# Nanobody mutations at the interface with a Bacteroidota HPt domain-containing protein

The target is an HPt domain-containing protein from Bacteroidota.

Target sequence: MEQPNLNYIKELSGGDAGFEKKLIGVVQTELPQEIAEYEGNMNDSAFAKAAENVHKIKHKLGIVGLEKGYELAIAYEDELKEGKSTLKEEFDSILTAVIHFIKDL

Starting nanobody sequence: QVQLVESGGGLVQAGGSLRLSCAASGSTSDFFMMGWYRQAPGKQRELVATINDDGLKLYADSVKGRFTISRDNAKNTVYLQMNSLKPEDTAVYYCRHSDPGSKSGKQYWGQGTQVTVSS

A model of the two together, with the target as the first chain:
């Protein structure tokens, strides 16, 4: 099973601990706000705006090492642009896992 | 497939400036993280700067305040403006694209462009 992790951040940084801290901090600051906006837009059935939120969120999923979660988010962003939301439950599950992960960093 | 072509390297006197360009081509849908790395002779390759598709910029401490990374999404090109150059900035500079969604964590590297700063 895929779990959030720091492998991508470590690979990108090449061992630069200052860079790692900066990138982790960006995720911790931005992701909760992006999720809140996403949830608001989904509650309003504003799927085009929700797709914009998913675009930003998927990058944070990739940063925290969720390769399958990143690919799911690509498909989810695309279907939201077409007015479909079939991947919502799976995507929201991933968000729950990531939020718990980043709180413990 | 993604191809990265760097340009703009050369010889410059200390205190001078150079602007590096990295043009990306191929499948462009996932240009998530672009960056510049450098390698001086006998040293390990090190991170210089990164930029994502939303314009988030991060810099190594050694270049902060002197180098600026930027991106032109319409041209799929990333730039590195290097000001106040020092001899210790001498290195081969590499452009990199990193896509977290691929199974192998696919990374694409350019062939590099030489920057030489004379004292």
């Amino acid at each position: 099973m895929e779990q959030p992790n720091l492998n991508y951040i470590k690979e990108l940084s090449g061992g630069d601990a200052g860079f790692e801290k900066k990138l982790i901090g960006v995720v911790q600051t931005e992701l909760p706000q992006e999720i809140a906006e996403y949830e608001g837009n989904m509650n309003d059935s504003a799927f085009a705006k929700a797709a914009e939120n998913v675009h930003k969120i998927k990058h944070k999923l990739g940063i925290v090492g969720l390769e399958k979660g990143y690919e799911l988010a690509i498909a989810y962003e695309d279907e939201l642009k077409e007015g479909k939301s079939t991947l919502k439950e799976e995507f929201d599950s991933i968000l729950t896992a990531v939020i718990h992960f980043i709180k413990d960093l | 497939q993604v191809q990265l072509v760097e340009s703009g390297g050369g010889l410059v006197q200390a205190g001078g400036s150079l602007r590096l360009s990295c043009a990306a081509s191929g499948s462009t849908s996932d240009f998530f993280m672009m960056g510049w790395y450098r390698q001086a002779p006998g040293k390990q390759r090190e991170l210089v700067a990164t930029i994502n598709d939303d314009g988030l910029k991060l810099y190594a401490d050694s270049v902060k305040g002197r180098f600026t990374i930027s991106r032109d999404n319409a041209k799929n090109t990333v730039y590195l403006q290097m000001n106040s150059l020092k001899p210790e900035d001498t290195a081969v500079y590499y452009c990199r694209h990193s896509d977290p969604g691929s199974k192998s964590g696919k990374q694409y590297w350019g062939q590099g462009t030489q920057v030489t700063v004379s004292s």

Every structure and binding outcome described here is a computational prediction, not a measurement.

## Peripheral positions in CDR1 and CDR2

There is reason to expect that F31I, in the binder's CDR1 (each chain is numbered sequentially), makes binding neither stronger nor weaker. Neither phenylalanine nor isoleucine keeps a lasting contact with the target here. The starting nanobody remains the working design, the best so far, from which each variant is made and against which it is judged.

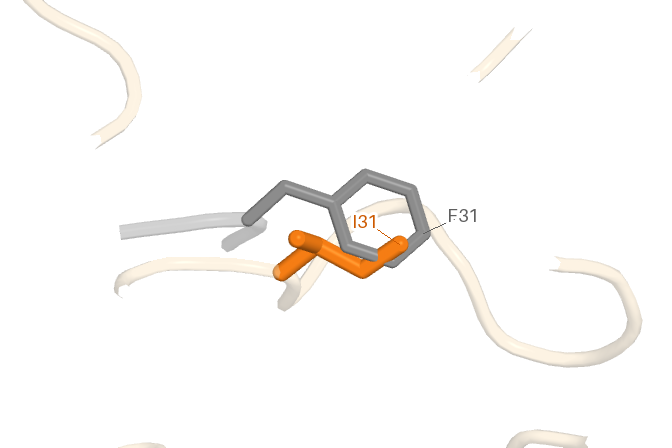
F31I, with the old side chain gray and the new one orange; target residues, blue in close-ups, are too distant to appear here. In every panel, a dashed line is a polar contact in that particular model; the text goes by what most predictions agree on, which may be fewer bonds.

On balance, the L56T variant looks like a wash in the predictions. Leu56 in CDR2 rests against target Val26, whereas the shorter threonine only grazes target Val26 and Glu30. That hydrophobic contact seems dispensable in this setting, and the mutation is not adopted.

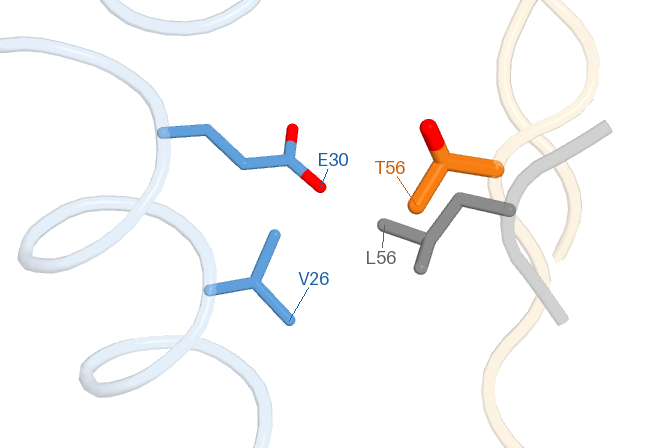
L56T beside target Val26 and Glu30.

## CDR3 near target Tyr70

G101L is expected to leave binding about as it is. Binder Gly101 skims target Glu67, Tyr70 and Glu71, and leucine settles against the latter two. The added packing brings no evident benefit, so glycine stays.

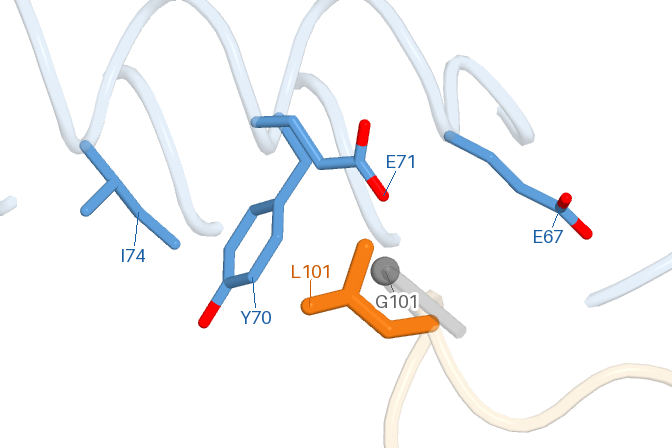
G101L with target Glu67, Tyr70, Glu71 and Ile74.

Due to P100K, the modelled interaction is undermined. Binder Pro100 fits against target Tyr8, Gly62 and Tyr70. Lysine retains the Tyr70 contact and forms a salt bridge with target Glu71, but the nanobody shifts, losing contacts from Thr50 to target Phe19 and from Gln107 to target Glu11. The charge pair apparently cannot replace the compact proline, which is retained.

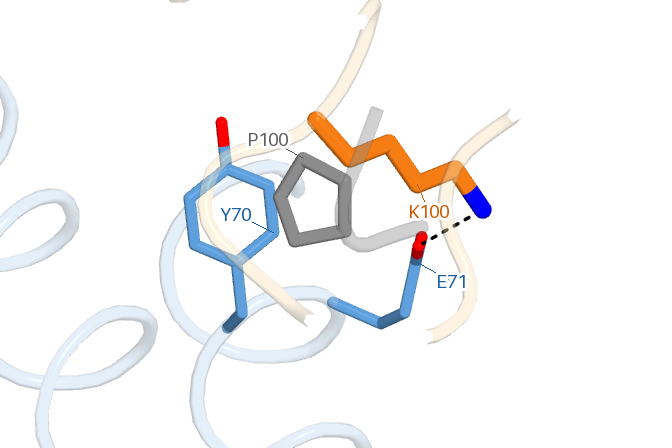
P100K near target Tyr70 and Glu71, with the old binder superimposed on the new pose.

## Around target His55 and His59

Carrying F31I, D53Y and G105I, the predicted complex appears far less stable than that of the working design. Asp53 in CDR2 hydrogen bonds to target His55 and His59, whereas tyrosine finds no lasting partner. In CDR3, Ile105 gains contacts with target Tyr8 and Glu67, while Ser98 and Pro100 lose their hold on Tyr8. Since F31I alone is neutral, the lost histidine bonds or the disturbed CDR3 are likelier causes. The variant is discarded.

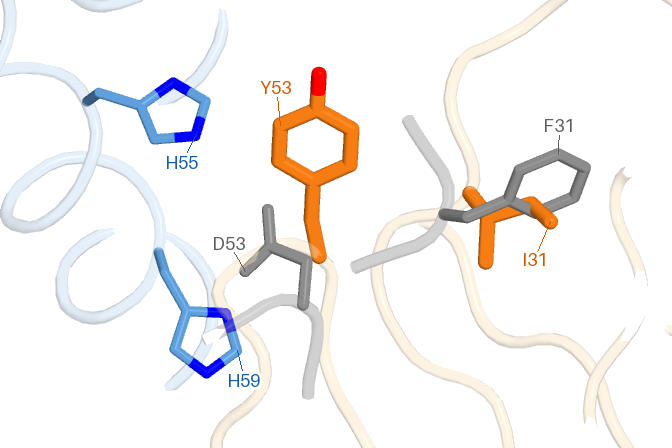
D53Y and F31I with target His55 and His59.

Together, F32T and G101N give reason to expect weaker binding. The ring of binder Phe32 lies against target Tyr8, His59 and Ile63, while threonine only brushes His59 and Tyr70. Binder Asn101 adds packing against target Tyr70. Losing the large hydrophobic side chain is a plausible cause, although neither mutation is tested alone. Neither is kept.

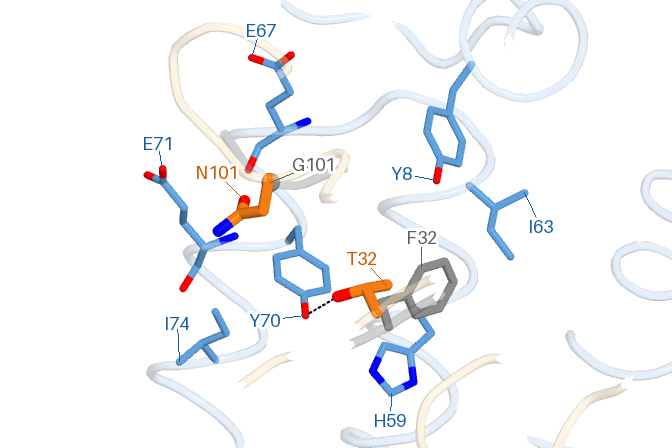
F32T and G101N amid target residues including Tyr8, His59, Ile63 and Tyr70.

## The target helices bearing Tyr8 and Lys22

The variant with Y59D and D99Q looks like an improvement in predicted binding. Binder residue 59 hydrogen bonds to target Lys22 through its backbone, so the bond survives the exchange. Binder residue 99 remains only loosely associated with target Tyr8 and Tyr70. These contacts do not explain the gain, but both mutations enter the working design.

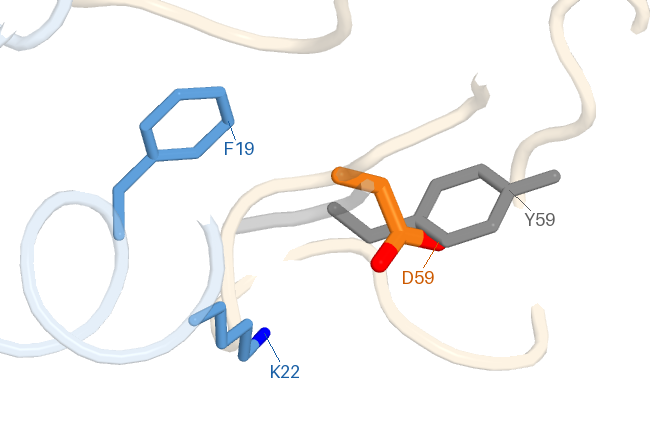
Y59D beside target Phe19 and Lys22.

M33D is expected to weaken binding. Met33 in CDR1 now sits against target Tyr8 and Ile63. Aspartate hydrogen bonds to Tyr8 but gives up Ile63, and neighboring binder Phe32 loses its packing with target Tyr8, Gly62 and Ile63. A carboxylate probably suits this largely nonpolar patch poorly, and methionine stays.

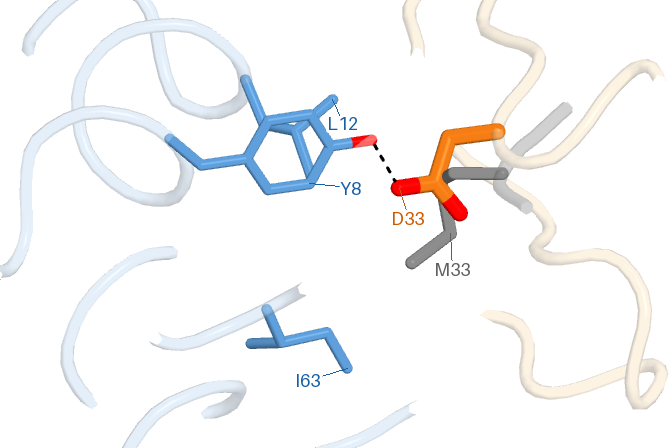
M33D with target Tyr8, Leu12 and Ile63.

With L58P, the computed interaction is undermined. Leu58 in CDR2 covers target Phe19 and Leu23, whereas proline reaches only Phe19 and may also strain the binder's strand. A new salt bridge from binder Asp59 to target Lys22 does not appear to compensate, so leucine is kept.

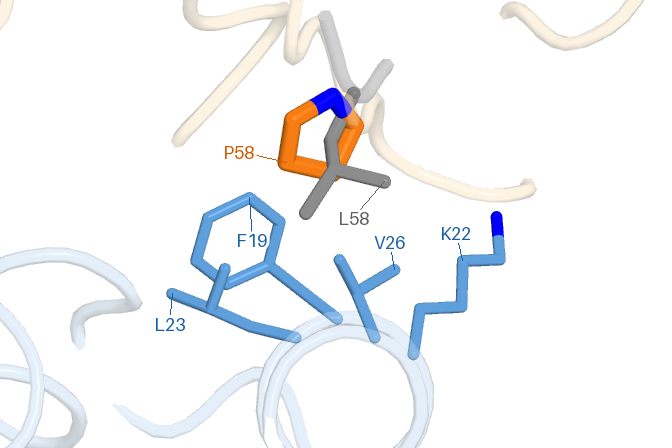
L58P facing target Phe19, Lys22, Leu23 and Val26.

## The loops facing target Glu11 and His59

Carrying D54N, D59Y and K103G, the modelled complex appears more stable than that of the working design. Binder Asn54 keeps the aspartate's packing against target Lys56, adds packing against His59 and hydrogen bonds to His55. Restored binder Tyr59 preserves the backbone bond to target Lys22, and Gly103 lightly touches target Glu11 where lysine had no persistent contact. The asparagine offers the most visible explanation, though its effect is not isolated. All three mutations are carried forward.

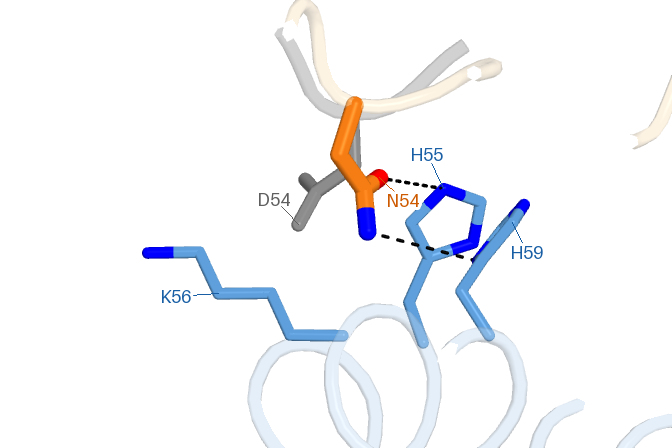
D54N with target His55, Lys56 and His59.

There is reason to expect that G103R with Q107Y makes binding much weaker. In CDR3, Arg103 trades a glancing contact with target Glu11 for one with Glu67, while Tyr107 keeps the hydrogen bond to Glu11 and adds packing. The cost may lie nearby: binder Lys106 loses a salt bridge to target Glu67, and Pro100 leaves target Gly62. Both mutations are dropped.

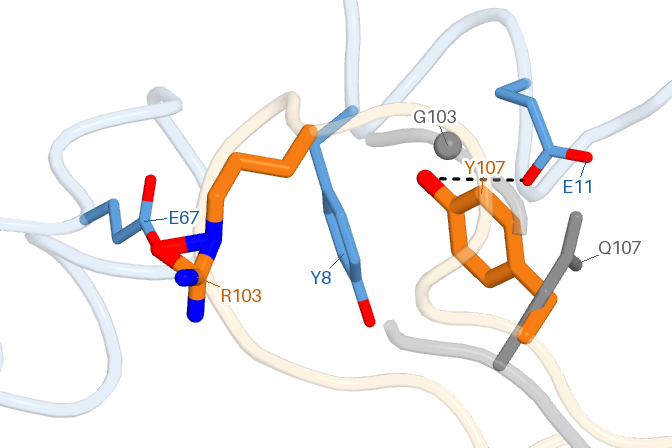
G103R and Q107Y with target Tyr8, Glu11 and Glu67.

Overall, the variant combining F32Y, T50I and N54G looks about even with the working design in the predictions. Binder Tyr32 loses the phenylalanine's broad packing, Gly54 loses the hydrogen bond to target His55, and residue 50 moves from target Leu12 to Phe19. New backbone hydrogen bonds, from binder Phe31 to target Tyr70 and from Asp53 to target His55, may offset the losses. The working design is unchanged.

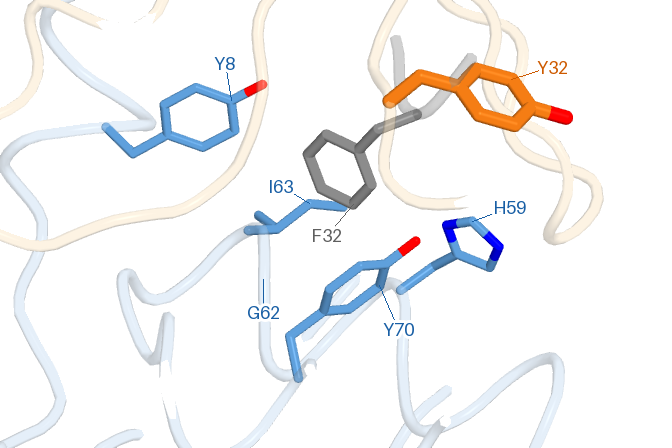
F32Y with target Tyr8, His59, Gly62, Ile63 and Tyr70.

P100F is expected to weaken binding. Binder Pro100 here contacts target Gly62 and Tyr70, and phenylalanine extends to Tyr8, His59 and Ile63 as well. However, the nanobody repositions, and its Phe32 and Met33 lose contacts on that same surface. As with lysine, a larger side chain may fit less well than the small, rigid proline, which stays.

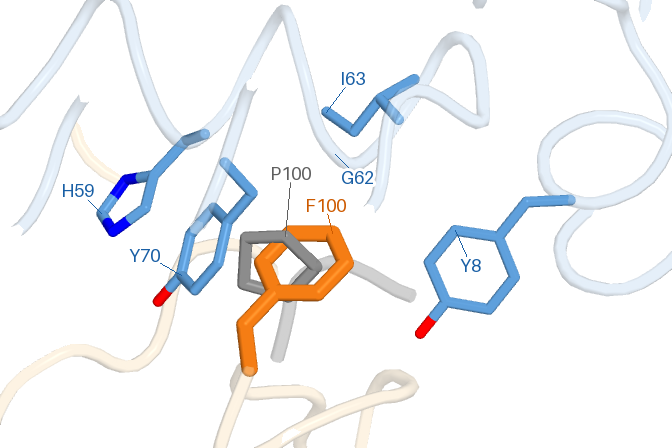
P100F with target Tyr8, His59, Gly62, Ile63 and Tyr70, the old binder overlaid on the new pose.

## CDR1 and CDR2 along target Leu23, Glu30 and His55

Due to L56T, the predicted interaction is reinforced. Threonine keeps the leucine's contact with target Val26 and adds a hydrogen bond to Glu30. The pose shifts, and binder Asn52 and Asn54 also bond to Glu30, while Phe32 and Met33 give up some packing. The same mutation is neutral in the starting nanobody, perhaps because Asp54 there would repel the target glutamate, whereas Asn54 can donate a hydrogen bond to it. L56T joins the working design.

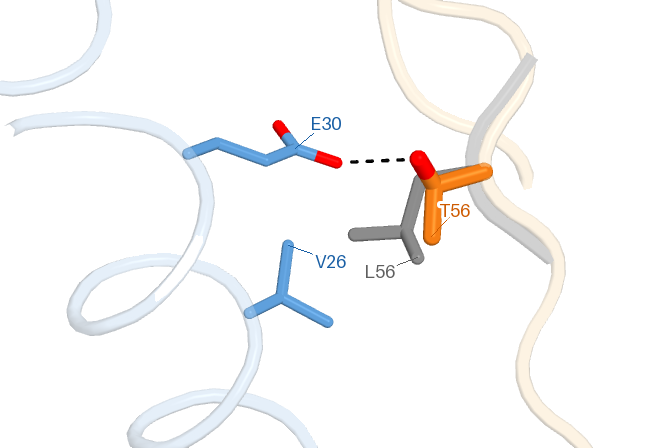
L56T beside target Val26 and Glu30, with the old binder superimposed on the new pose.

Carrying D30G, the computed complex appears about as stable as that of the working design. Asp30 in CDR1 makes only marginal contact with target His55, Lys58, His59 and Tyr70, and glycine just grazes His59. There seems to be little to lose in this pose, and aspartate remains.

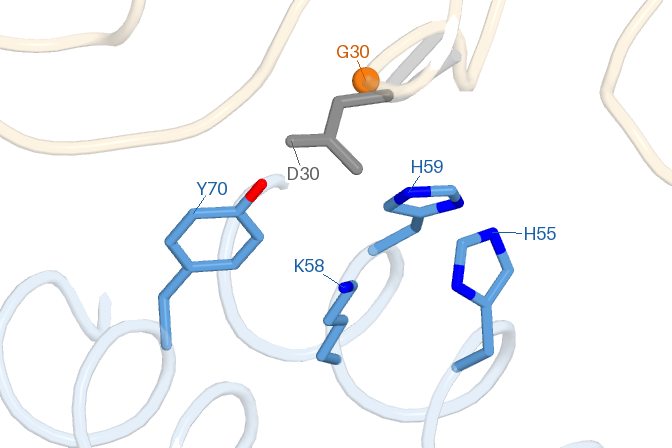
D30G with target His55, Lys58, His59 and Tyr70.

There is reason to expect that T50R weakens binding greatly. Thr50 in CDR2 lies against target Phe19. Arginine contacts target Leu23 instead, and binder Ala60 also loses Phe19. Isoleucine is tolerated here alongside other mutations, which suggests that the problem is a long, charged side chain on a hydrophobic surface. Threonine is retained.

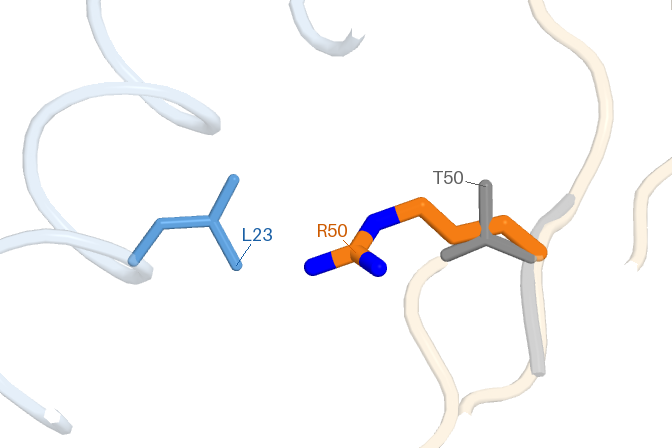
T50R near target Leu23, with the old binder overlaid on the new pose.

## The surface around target Tyr8 and Ile63

The S98I variant looks like an improvement in modelled binding. Ser98 in CDR3 scarcely reaches target Tyr8 and Leu12, whereas isoleucine packs against both. Binder Pro100 gains contacts with target Tyr8 and Ile63, although Gln107 lets go of Tyr8. The branched hydrocarbon probably fills nonpolar space that serine leaves open, and the mutation is adopted.

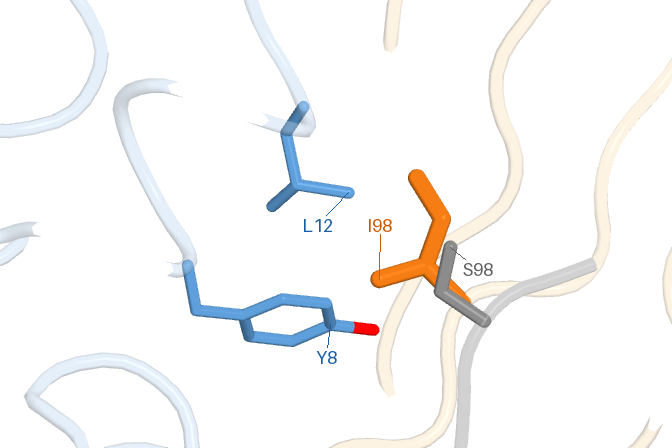
S98I beside target Tyr8 and Leu12.

F32M with S102Y is expected to leave binding essentially as it is. Binder Met32 reproduces the phenylalanine's contacts with target His59 and Ile63, suggesting that an aromatic ring is not essential. Binder Tyr102 exchanges the serine's hydrogen bond to target Glu71 for faint contacts with Tyr8, Glu11 and Glu67. Neither mutation is carried forward.

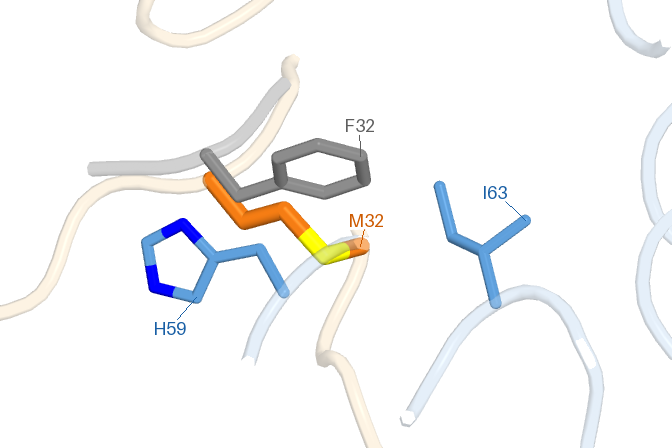
F32M beside target His59 and Ile63.

## The whole interface

The best design overall carries D54N, L56T, S98I, D99Q and K103G. It is predicted to bind far better than the starting nanobody, and its interface is modelled with confidence.

Final nanobody sequence: QVQLVESGGGLVQAGGSLRLSCAASGSTSDFFMMGWYRQAPGKQRELVATINDNGTKLYADSVKGRFTISRDNAKNTVYLQMNSLKPEDTAVYYCRHIQPGSGSGKQYWGQGTQVTVSS

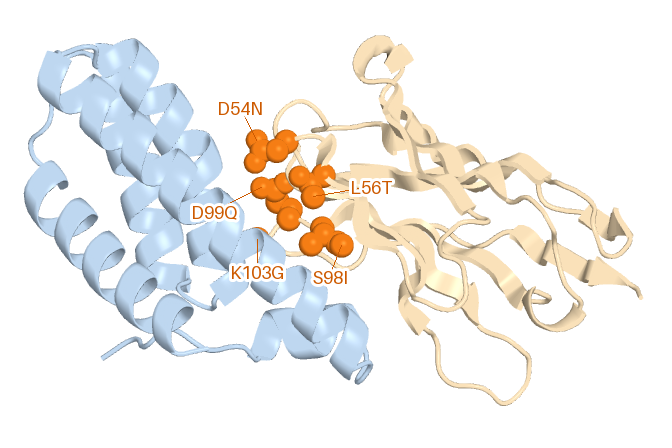
The final complex, with the target pale blue, the binder pale orange and side chains that differ from the start as orange spheres.

The predictions favor nonpolar packing on two target surfaces. The first, formed by Tyr8, Leu12, His59, Gly62 and Ile63, suits a branched hydrophobic residue at binder position 98, proline at 100, and phenylalanine or apparently methionine at 32. The second, formed by Phe19, Leu23 and Val26, is covered by binder Met33, Leu47, Leu58 and Ala60, with a modestly sized, uncharged residue at 50.

Around these surfaces, the predictions favor matched polar groups. Neutral hydrogen bond donors at binder positions 52, 54 and 56 converge on target Glu30, while binder Asp30, Asp53 and Gln99 bond to target His59. Salt bridges from binder Asp61 to target Lys22 and from binder Arg96 to target Glu11 appear in both the starting and final complexes.

The predictions disfavor aspartate at binder position 33, arginine at 50, proline at 58, and lysine or phenylalanine at 100. The combinations containing F32T, D53Y with G105I, or G103R with Q107Y also fare poorly, although no single mutation can be blamed. Added contacts do not by themselves improve predicted binding, and a mutation that is neutral in one design can become favorable once its neighbors change.